# Fitting a minibinder to a glucose-subfamily PTS IIA component

A surface that mixes hydrophobic and polar groups poses two problems at once. A binder must cover the nonpolar side chains, and it must offer partners to the polar groups that it shields from water. The target here, the glucose-subfamily IIA component of a phosphotransferase system (PTS) from Halobacteroidaceae, presents such a site, with valines and phenylalanines lying among histidines and acidic residues.

Target sequence: MFNLFGNSTKEITLKAPLTGEVVDLSEVPDDVFANKVVGDGLAIKPAKGKLVAPVAGTVKQVFPTKHAVGIETPEGVELLMHIGINTVELNGEGFERLIDEGAKVKPGDELIKFDIDYISENATAVVTPILITNMDDIEDIELANVTDITAGQDEILTVTI

Starting binder, 63 residues: EKERYLKIIEEIKEKKEEAEKKGEEDYDKEYLKKLIKEIKEKHGVNLQFLIIVFYKLFGKLYV

Predicted starting complex, target first:
């Protein structure tokens, strides 16, 4: 009776939002991300300059400088995808927004196009944290044991609510 | 370390609550820019951190 609440336990699986290489957050060259102050998850060294939605949800924010996107899933998982490190300082240079705030998305929907070479030359790094920012609402996360990933195809992380 | 960042986040939360008590709940662009500048100068944290925190707490980003 009471514990059929296991039936209300949900798992949400994230697809790769970038083509590239998965790395641990501890390898990100910024203490705020590496120490999980913002949230928990993983990072990706992108091989291609296209960010796609990793999960079905609503685009809650496209940062004015276009380097970060926030998505909230119907289940209440809050995601932040932050392209590169110190990329807010580029003021939108090297980024092209492909989606509007408030849009409903599905895995693989295109969000941001970006210039990897430009970012690598003009910012701290292009490595991109993919974070759940409301971990207090999350039962657990499990990282897939994968390294090389293709956007919209590979599963990278499972969230248990 | 992480504790330092968490204390800064709490300070920003307190500033938000203070403004709400005074009926200053309409966080215009100039208020947010000023507060970001003050926190950055006081604590020496980078803009990247502050933009993310302000997005979370205020629902707005300065532009």
């Amino acid at each position: 009776m009471f514990n059929l609440f296991g039936n209300s336990t949900k798992e949400i699986t994230l697809k790769a939002p970038l083509t590239g290489e998965v790395v641990d957050l501890s390898e990100v060259p910024d203490d705020v991300f590496a120490n999980k102050v913002v949230g928990d998850g993983l990072a990706i060294k992108p091989a291609k300059g296209k960010l796609v939605a990793p999960v079905a949800g609503t685009v809650k924010q496209v940062f004015p400088t276009k380097h970060a996107v926030g998505i909230e899933t119907p289940e209440g998982v809050e995601l932040l995808m932050h392209i590169g490190i110190n990329t807010v300082e580029l003021n939108g240079e090297g980024f092209e927004r492909l989606i509007d705030e408030g849009a409903k998305v599905k895995p693989g929907d295109e969000l941001i196009k970006f210039d990897i070479d430009y970012i690598s030359e003009n910012a701290t790094a292009v490595v991109t944290p993919i974070l759940i920012t409301n971990m207090d609402d999350i039962e657990d996360i499990e990282l897939a044991n994968v390294t090389d990933i293709t956007a919209g195809q590979d599963e990278i992380l499972t969230v248990t609510i | 370390e992480k504790e330092r960042y968490l204390k800064i986040i709490e300070e920003i939360k307190e500033k938000k609550e203070e403004a709400e008590k005074k009926g200053e709940e309409d966080y215009d662009k100039e208020y947010l820019k000023k507060l970001i500048k003050e926190i950055k100068e006081k604590h020496g944290v980078n803009l990247q951190f502050l933009i993310i925190v302000f997005y979370k707490l205020f629902g707005k980003l300065y532009v």

All structures and binding outcomes here are computed; none comes from measurement.

At the start, binder helix 3 lies against the target through L47, Q48, F49, I51, I52, Y55 and K56. The binder's K2 and Y5 in helix 1, and its loop residues N46 and L61, add further contacts. Every mutation is made in the binder, and each design is compared with the working design, the best so far.

## Y to L at position 5, Y to D at position 55

Our model suggests that these mutations hinder recognition of the target. Binder Y5 originally rests on target V32 and V37, and binder Y55 on target Q61 and F63. The variant cannot be placed reliably. Losing either ring could matter, as could bringing a carboxylate beside a phenylalanine.

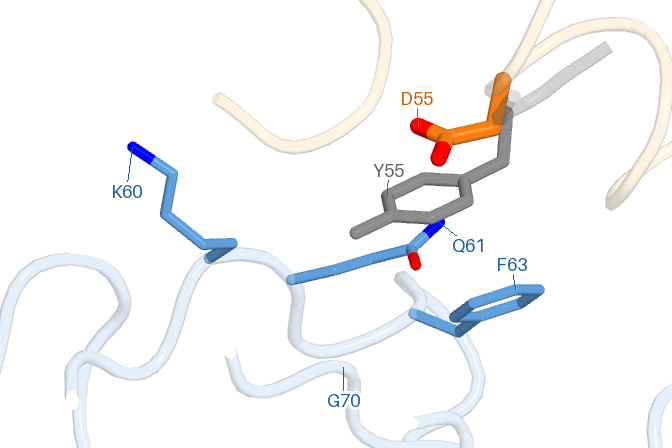
Y to D at position 55, with the old side chain gray, the new one orange, and target K60, Q61, F63 and G70 blue. These views use one predicted model apiece and draw its polar contacts as dashes; the text follows the consensus of the predictions, so the two can differ.

## Y to V at position 5, L to V at position 47

With both valines, the predicted interface is far less stable, and no dependable pose emerges. The shorter side chains may fail to reach target V32 and V37 from position 5, and target V88 from position 47.

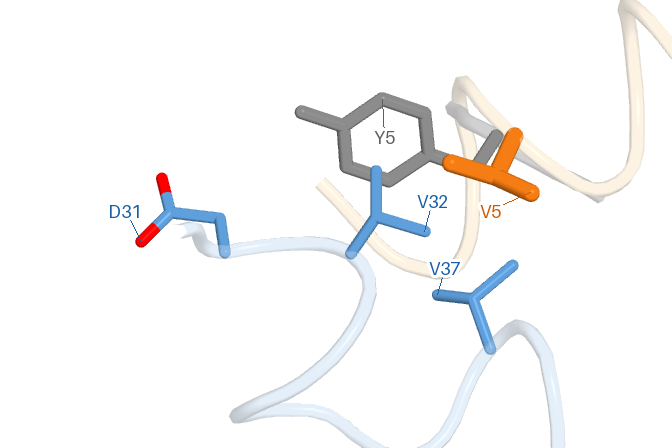
Y to V at position 5, overlaid on the earlier pose near target D31, V32 and V37.

## Q to L at position 48

Against the working design, the L48 variant is predicted to fare worse. Binder Q48 hydrogen-bonds to target D30 and the backbone of target N86 while lying against target F33 and H82. Leucine can form neither bond, a likely cause, although its placement is uncertain.

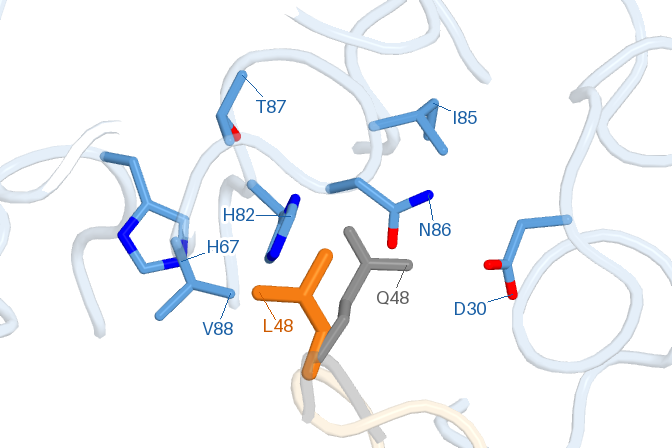
Q to L at position 48, overlaid on the earlier pose near target D30, H82 and N86.

## I to S at position 9, K to A at position 56

This pair produces weaker predicted binding, without a settled pose. Binder I9, in helix 1, only grazes target V37, whereas binder K56 forms a salt bridge with target E78. Alanine removes that charge, but serine may also destabilize its helix, so the cause is unresolved.

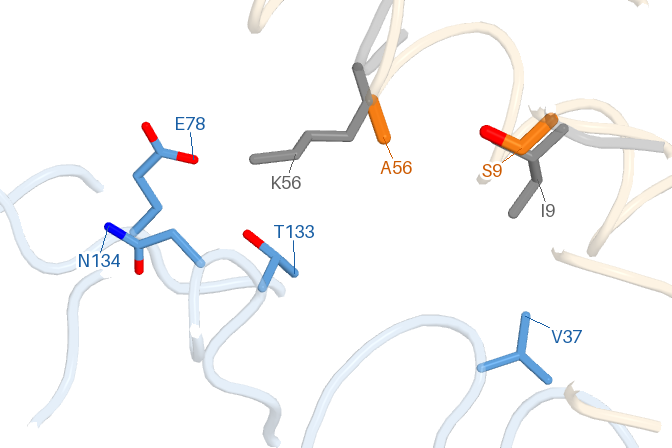
K to A at position 56 and I to S at position 9, overlaid on the earlier pose near target V37 and E78.

## F to Y at position 49, K to E at position 56

In the model, this variant seems to bind less strongly than the working design, and its geometry is unclear. Tyrosine adds a hydroxyl to a ring that touches target V32, and glutamate puts a like charge where lysine pairs with target E78. Either could be costly.

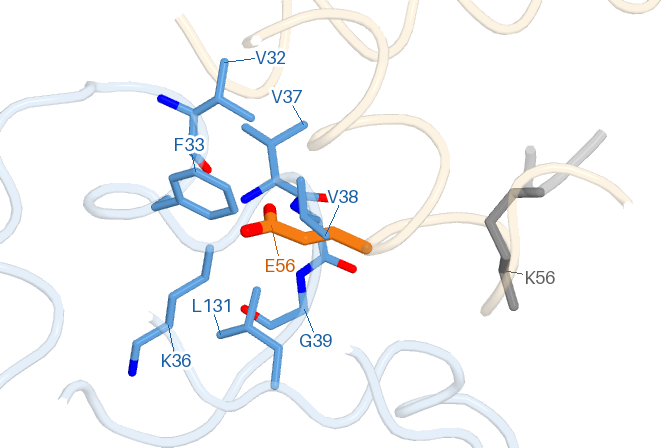
K to E at position 56, overlaid on the earlier pose near target V37, V38 and G39.

## F to Y at position 49, K to R at position 56

Our model suggests that this combination also hinders recognition, leaving no trustworthy pose. Arginine keeps the positive charge that complements target E78, so suspicion falls on the shared tyrosine, although arginine's bulk may contribute.

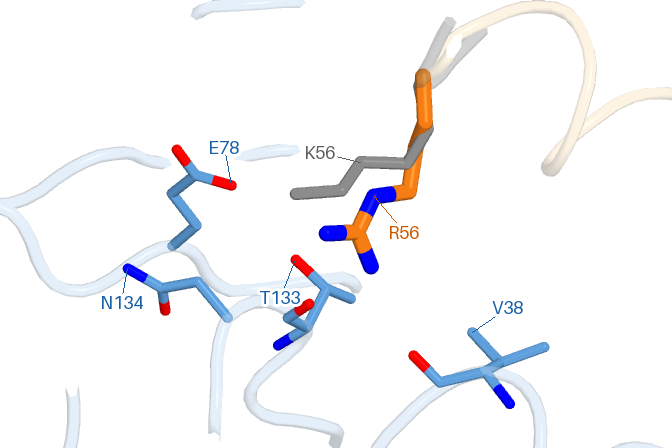
K to R at position 56, overlaid on the earlier pose near target V38, E78 and T133.

## K to E at position 2, Y to V at position 5

After these helix 1 mutations, the modelled interface is plausibly less stable. Both original residues touch target V37, and the tyrosine also covers target V32. The new contacts are uncertain, but poorer coverage of these valines is a reasonable explanation.

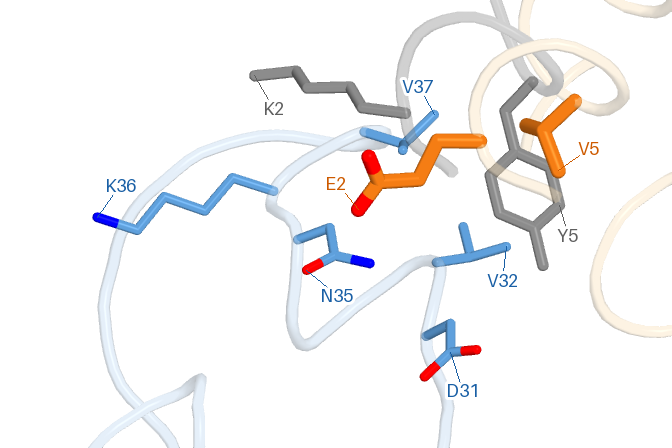
Y to V at position 5 and K to E at position 2, near target V32, N35 and V37.

## Q to K at position 48, I to V at position 52

The K48 and V52 variant is computed to be worse than the working design and has no well-defined pose. Binder I52 nestles among target F33, V38, L80 and H82, a space valine may underfill. Lysine, meanwhile, cannot both donate and accept hydrogen bonds as glutamine does.

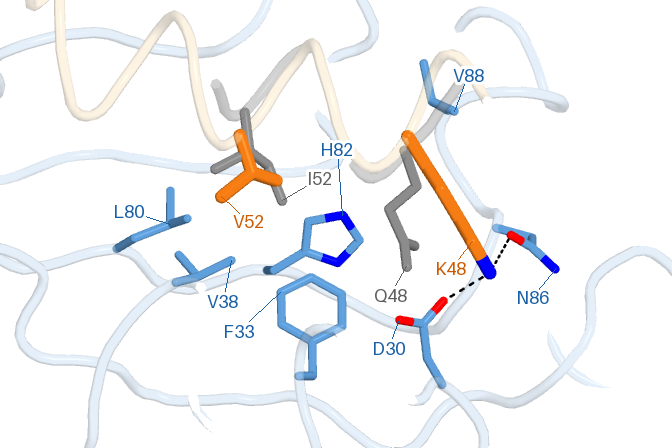
Q to K at position 48 and I to V at position 52, near target D30, F33, L80 and H82.

## F to Y at position 49

Tyrosine alone produces weaker predicted binding. With no reliable pose, we can only infer that its hydroxyl suits the nonpolar contact with target V32 poorly. This mutation could account for both earlier designs containing it, so neither establishes a preference at position 56.

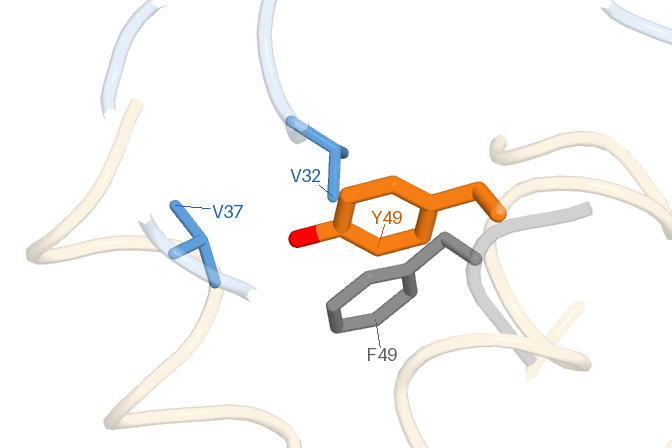
F to Y at position 49, overlaid on the earlier pose near target V32 and V37.

## I to W at position 51

The W51 variant is predicted to bind far more strongly than the working design. Isoleucine touches only target F63, whereas tryptophan spans target F63, P64, T65, H67 and V88. Its broad indole probably buries surface that isoleucine cannot reach. Binder K56 also trades its salt bridge with target E78 for a hydrogen bond to the backbone of target V38. This becomes the working design.

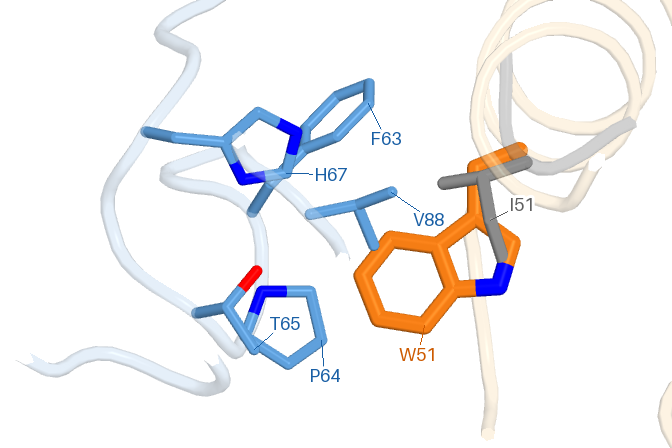
I to W at position 51, near target F63, P64, T65, H67 and V88.

## Q to E at position 48, Y to F at position 55

Our model suggests that these mutations hinder recognition. Binder E48 hydrogen-bonds to target H67 and H82 instead of D30 and N86. Binder Y55 by now touches target K60, Q61, F63, G70 and L80, and phenylalanine keeps all but K60. Binder K56 also moves its hydrogen bond from the backbone of target V38 to that of T133. Either mutation could be responsible.

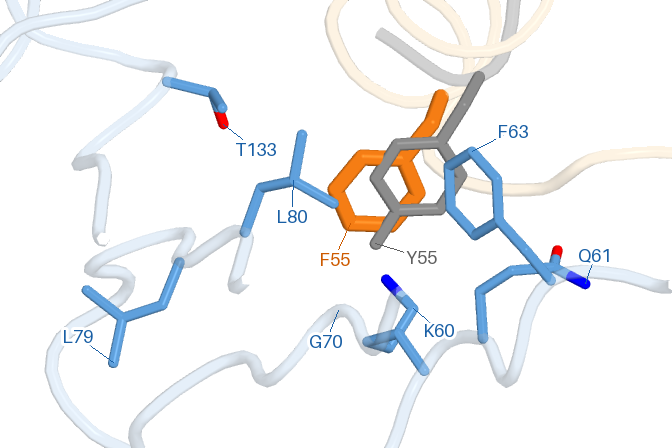
Y to F at position 55, near target K60, Q61, F63 and L80.

## Q to E at position 48

On its own, glutamate is predicted to be worse than the working design's glutamine. It hydrogen-bonds to target H82 and the N86 backbone, but sits near the like charge of target D30, formerly a bonding partner. Binder E1 also approaches target D31. Repulsion plausibly outweighs the new histidine bond.

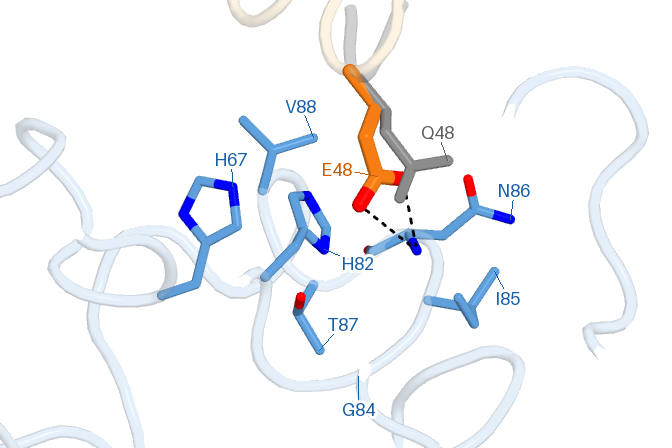
Q to E at position 48, near target H67, H82, N86 and V88.

## Y to F at position 55

Phenylalanine alone leaves predicted binding essentially unaltered. The ring keeps the same target neighbors, although binder K56 loses its bond to target V38. The hydroxyl appears dispensable, which points to glutamate as the liability in the earlier pair. The working design keeps Y55.

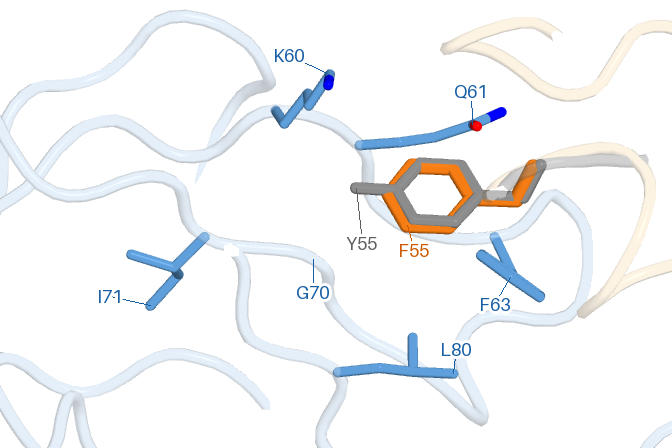
Y to F at position 55, near target K60, Q61, F63, G70 and L80.

## K to I at position 56, L to V at position 57

In the model, this variant binds more strongly than the working design. Binder K56 touches target T133 and hydrogen-bonds to the backbone of target V38; isoleucine lies against both, with no charge to desolvate. Position 57 makes no lasting target contact before or after. Nonpolar packing at 56 is the likelier explanation, but the mutations are not tested separately. Both are carried forward.

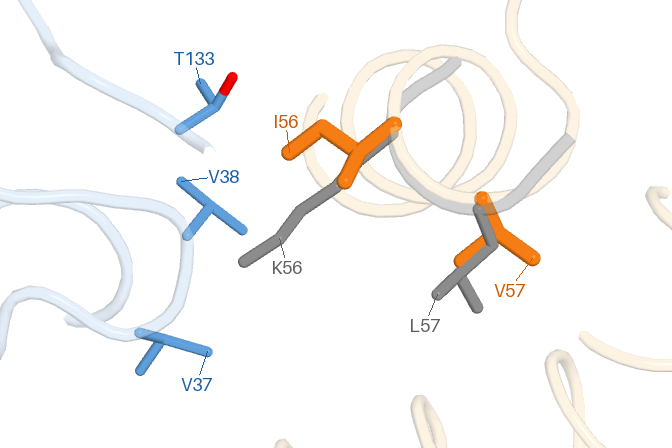
K to I at position 56 and L to V at position 57, with target V37, V38 and T133.

## E to D at position 25, Y to F at position 55

Our model suggests that this pair has little effect on recognition. Neither acid at loop position 25 engages the target steadily, and phenylalanine again preserves the ring's contacts. Neither mutation is kept.

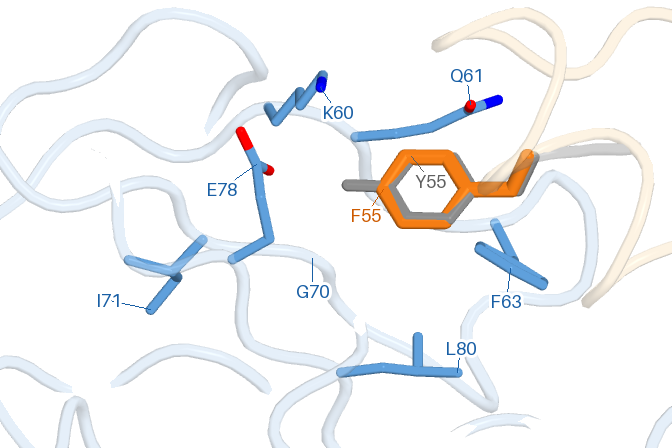
Y to F at position 55, near target Q61, F63, E78 and L80.

## Q to W at position 48

With tryptophan here, the predicted interface is far less stable. The indole touches target D30, V32, F33 and V88 but makes neither of glutamine's hydrogen bonds. Binder L47, I52 and I56 lose contact with target V88, H82 and V38, respectively, suggesting that the bulky ring unseats helix 3.

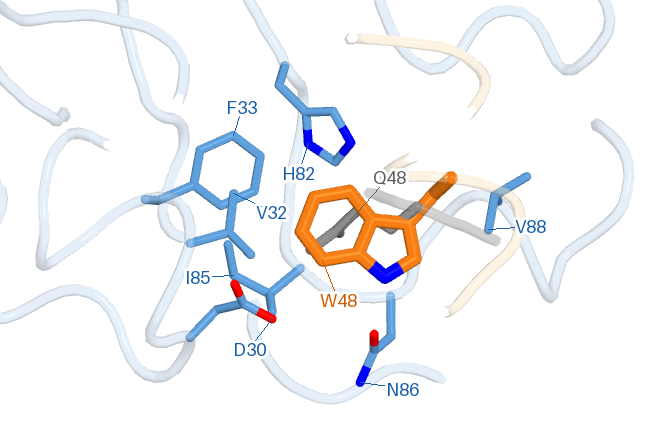
Q to W at position 48, near target D30, V32, F33 and V88.

## E to V at position 24

The V24 variant is computed to be about equivalent to the working design and is not kept. This loop position has no persistent target contact with either side chain, consistent with its tolerance of the lost charge.

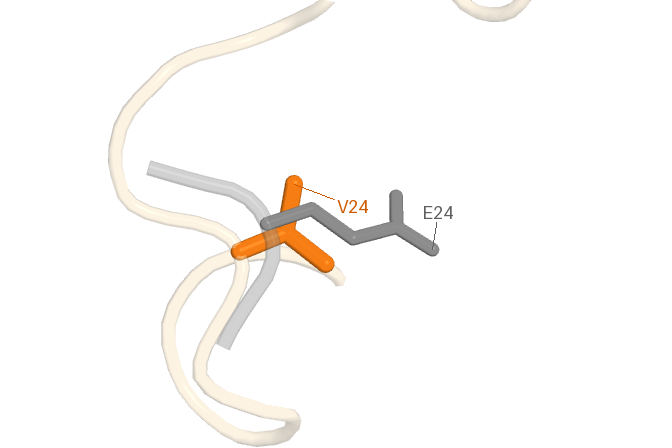
E to V at position 24, with no target residue close enough to draw.

## The final design and what the target wants

The best design overall carries I to W at position 51, K to I at position 56 and L to V at position 57. It is predicted to bind far better than the starting binder, with a confidently modelled interface.

Final sequence: EKERYLKIIEEIKEKKEEAEKKGEEDYDKEYLKKLIKEIKEKHGVNLQFLWIVFYIVFGKLYV

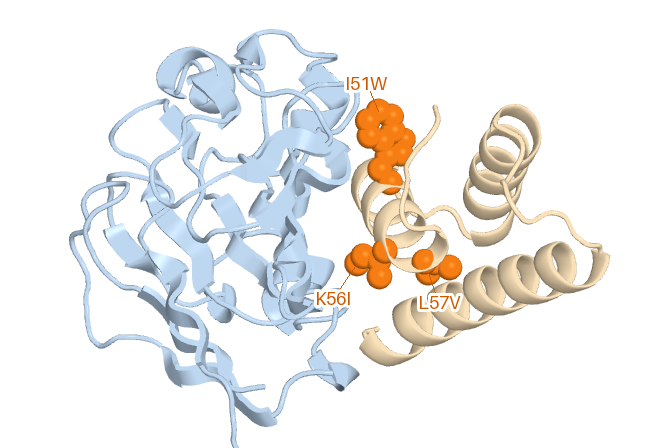
The final complex, with the target pale blue, the binder pale orange and the mutated side chains as orange spheres.

The predictions favor a hydrophobic helix face built around a neutral polar residue. That residue is binder Q48, which links target D30 and the N86 backbone; leucine, glutamate and tryptophan each do worse there. Bulk is rewarded at position 51, where tryptophan spreads from target F63 to V88. Position 55 accepts tyrosine or phenylalanine, and isoleucine at 56 appears to suit target V38 and T133, at least alongside binder V57.

The predictions also favor keeping binder F49 free of a hydroxyl. More tentatively, since the evidence comes from paired mutations, they argue against shrinking binder Y5, L47 or I52, or replacing the ring at 55 with an acid. The mutations tried at binder loop positions 24 and 25 offer no predicted gain.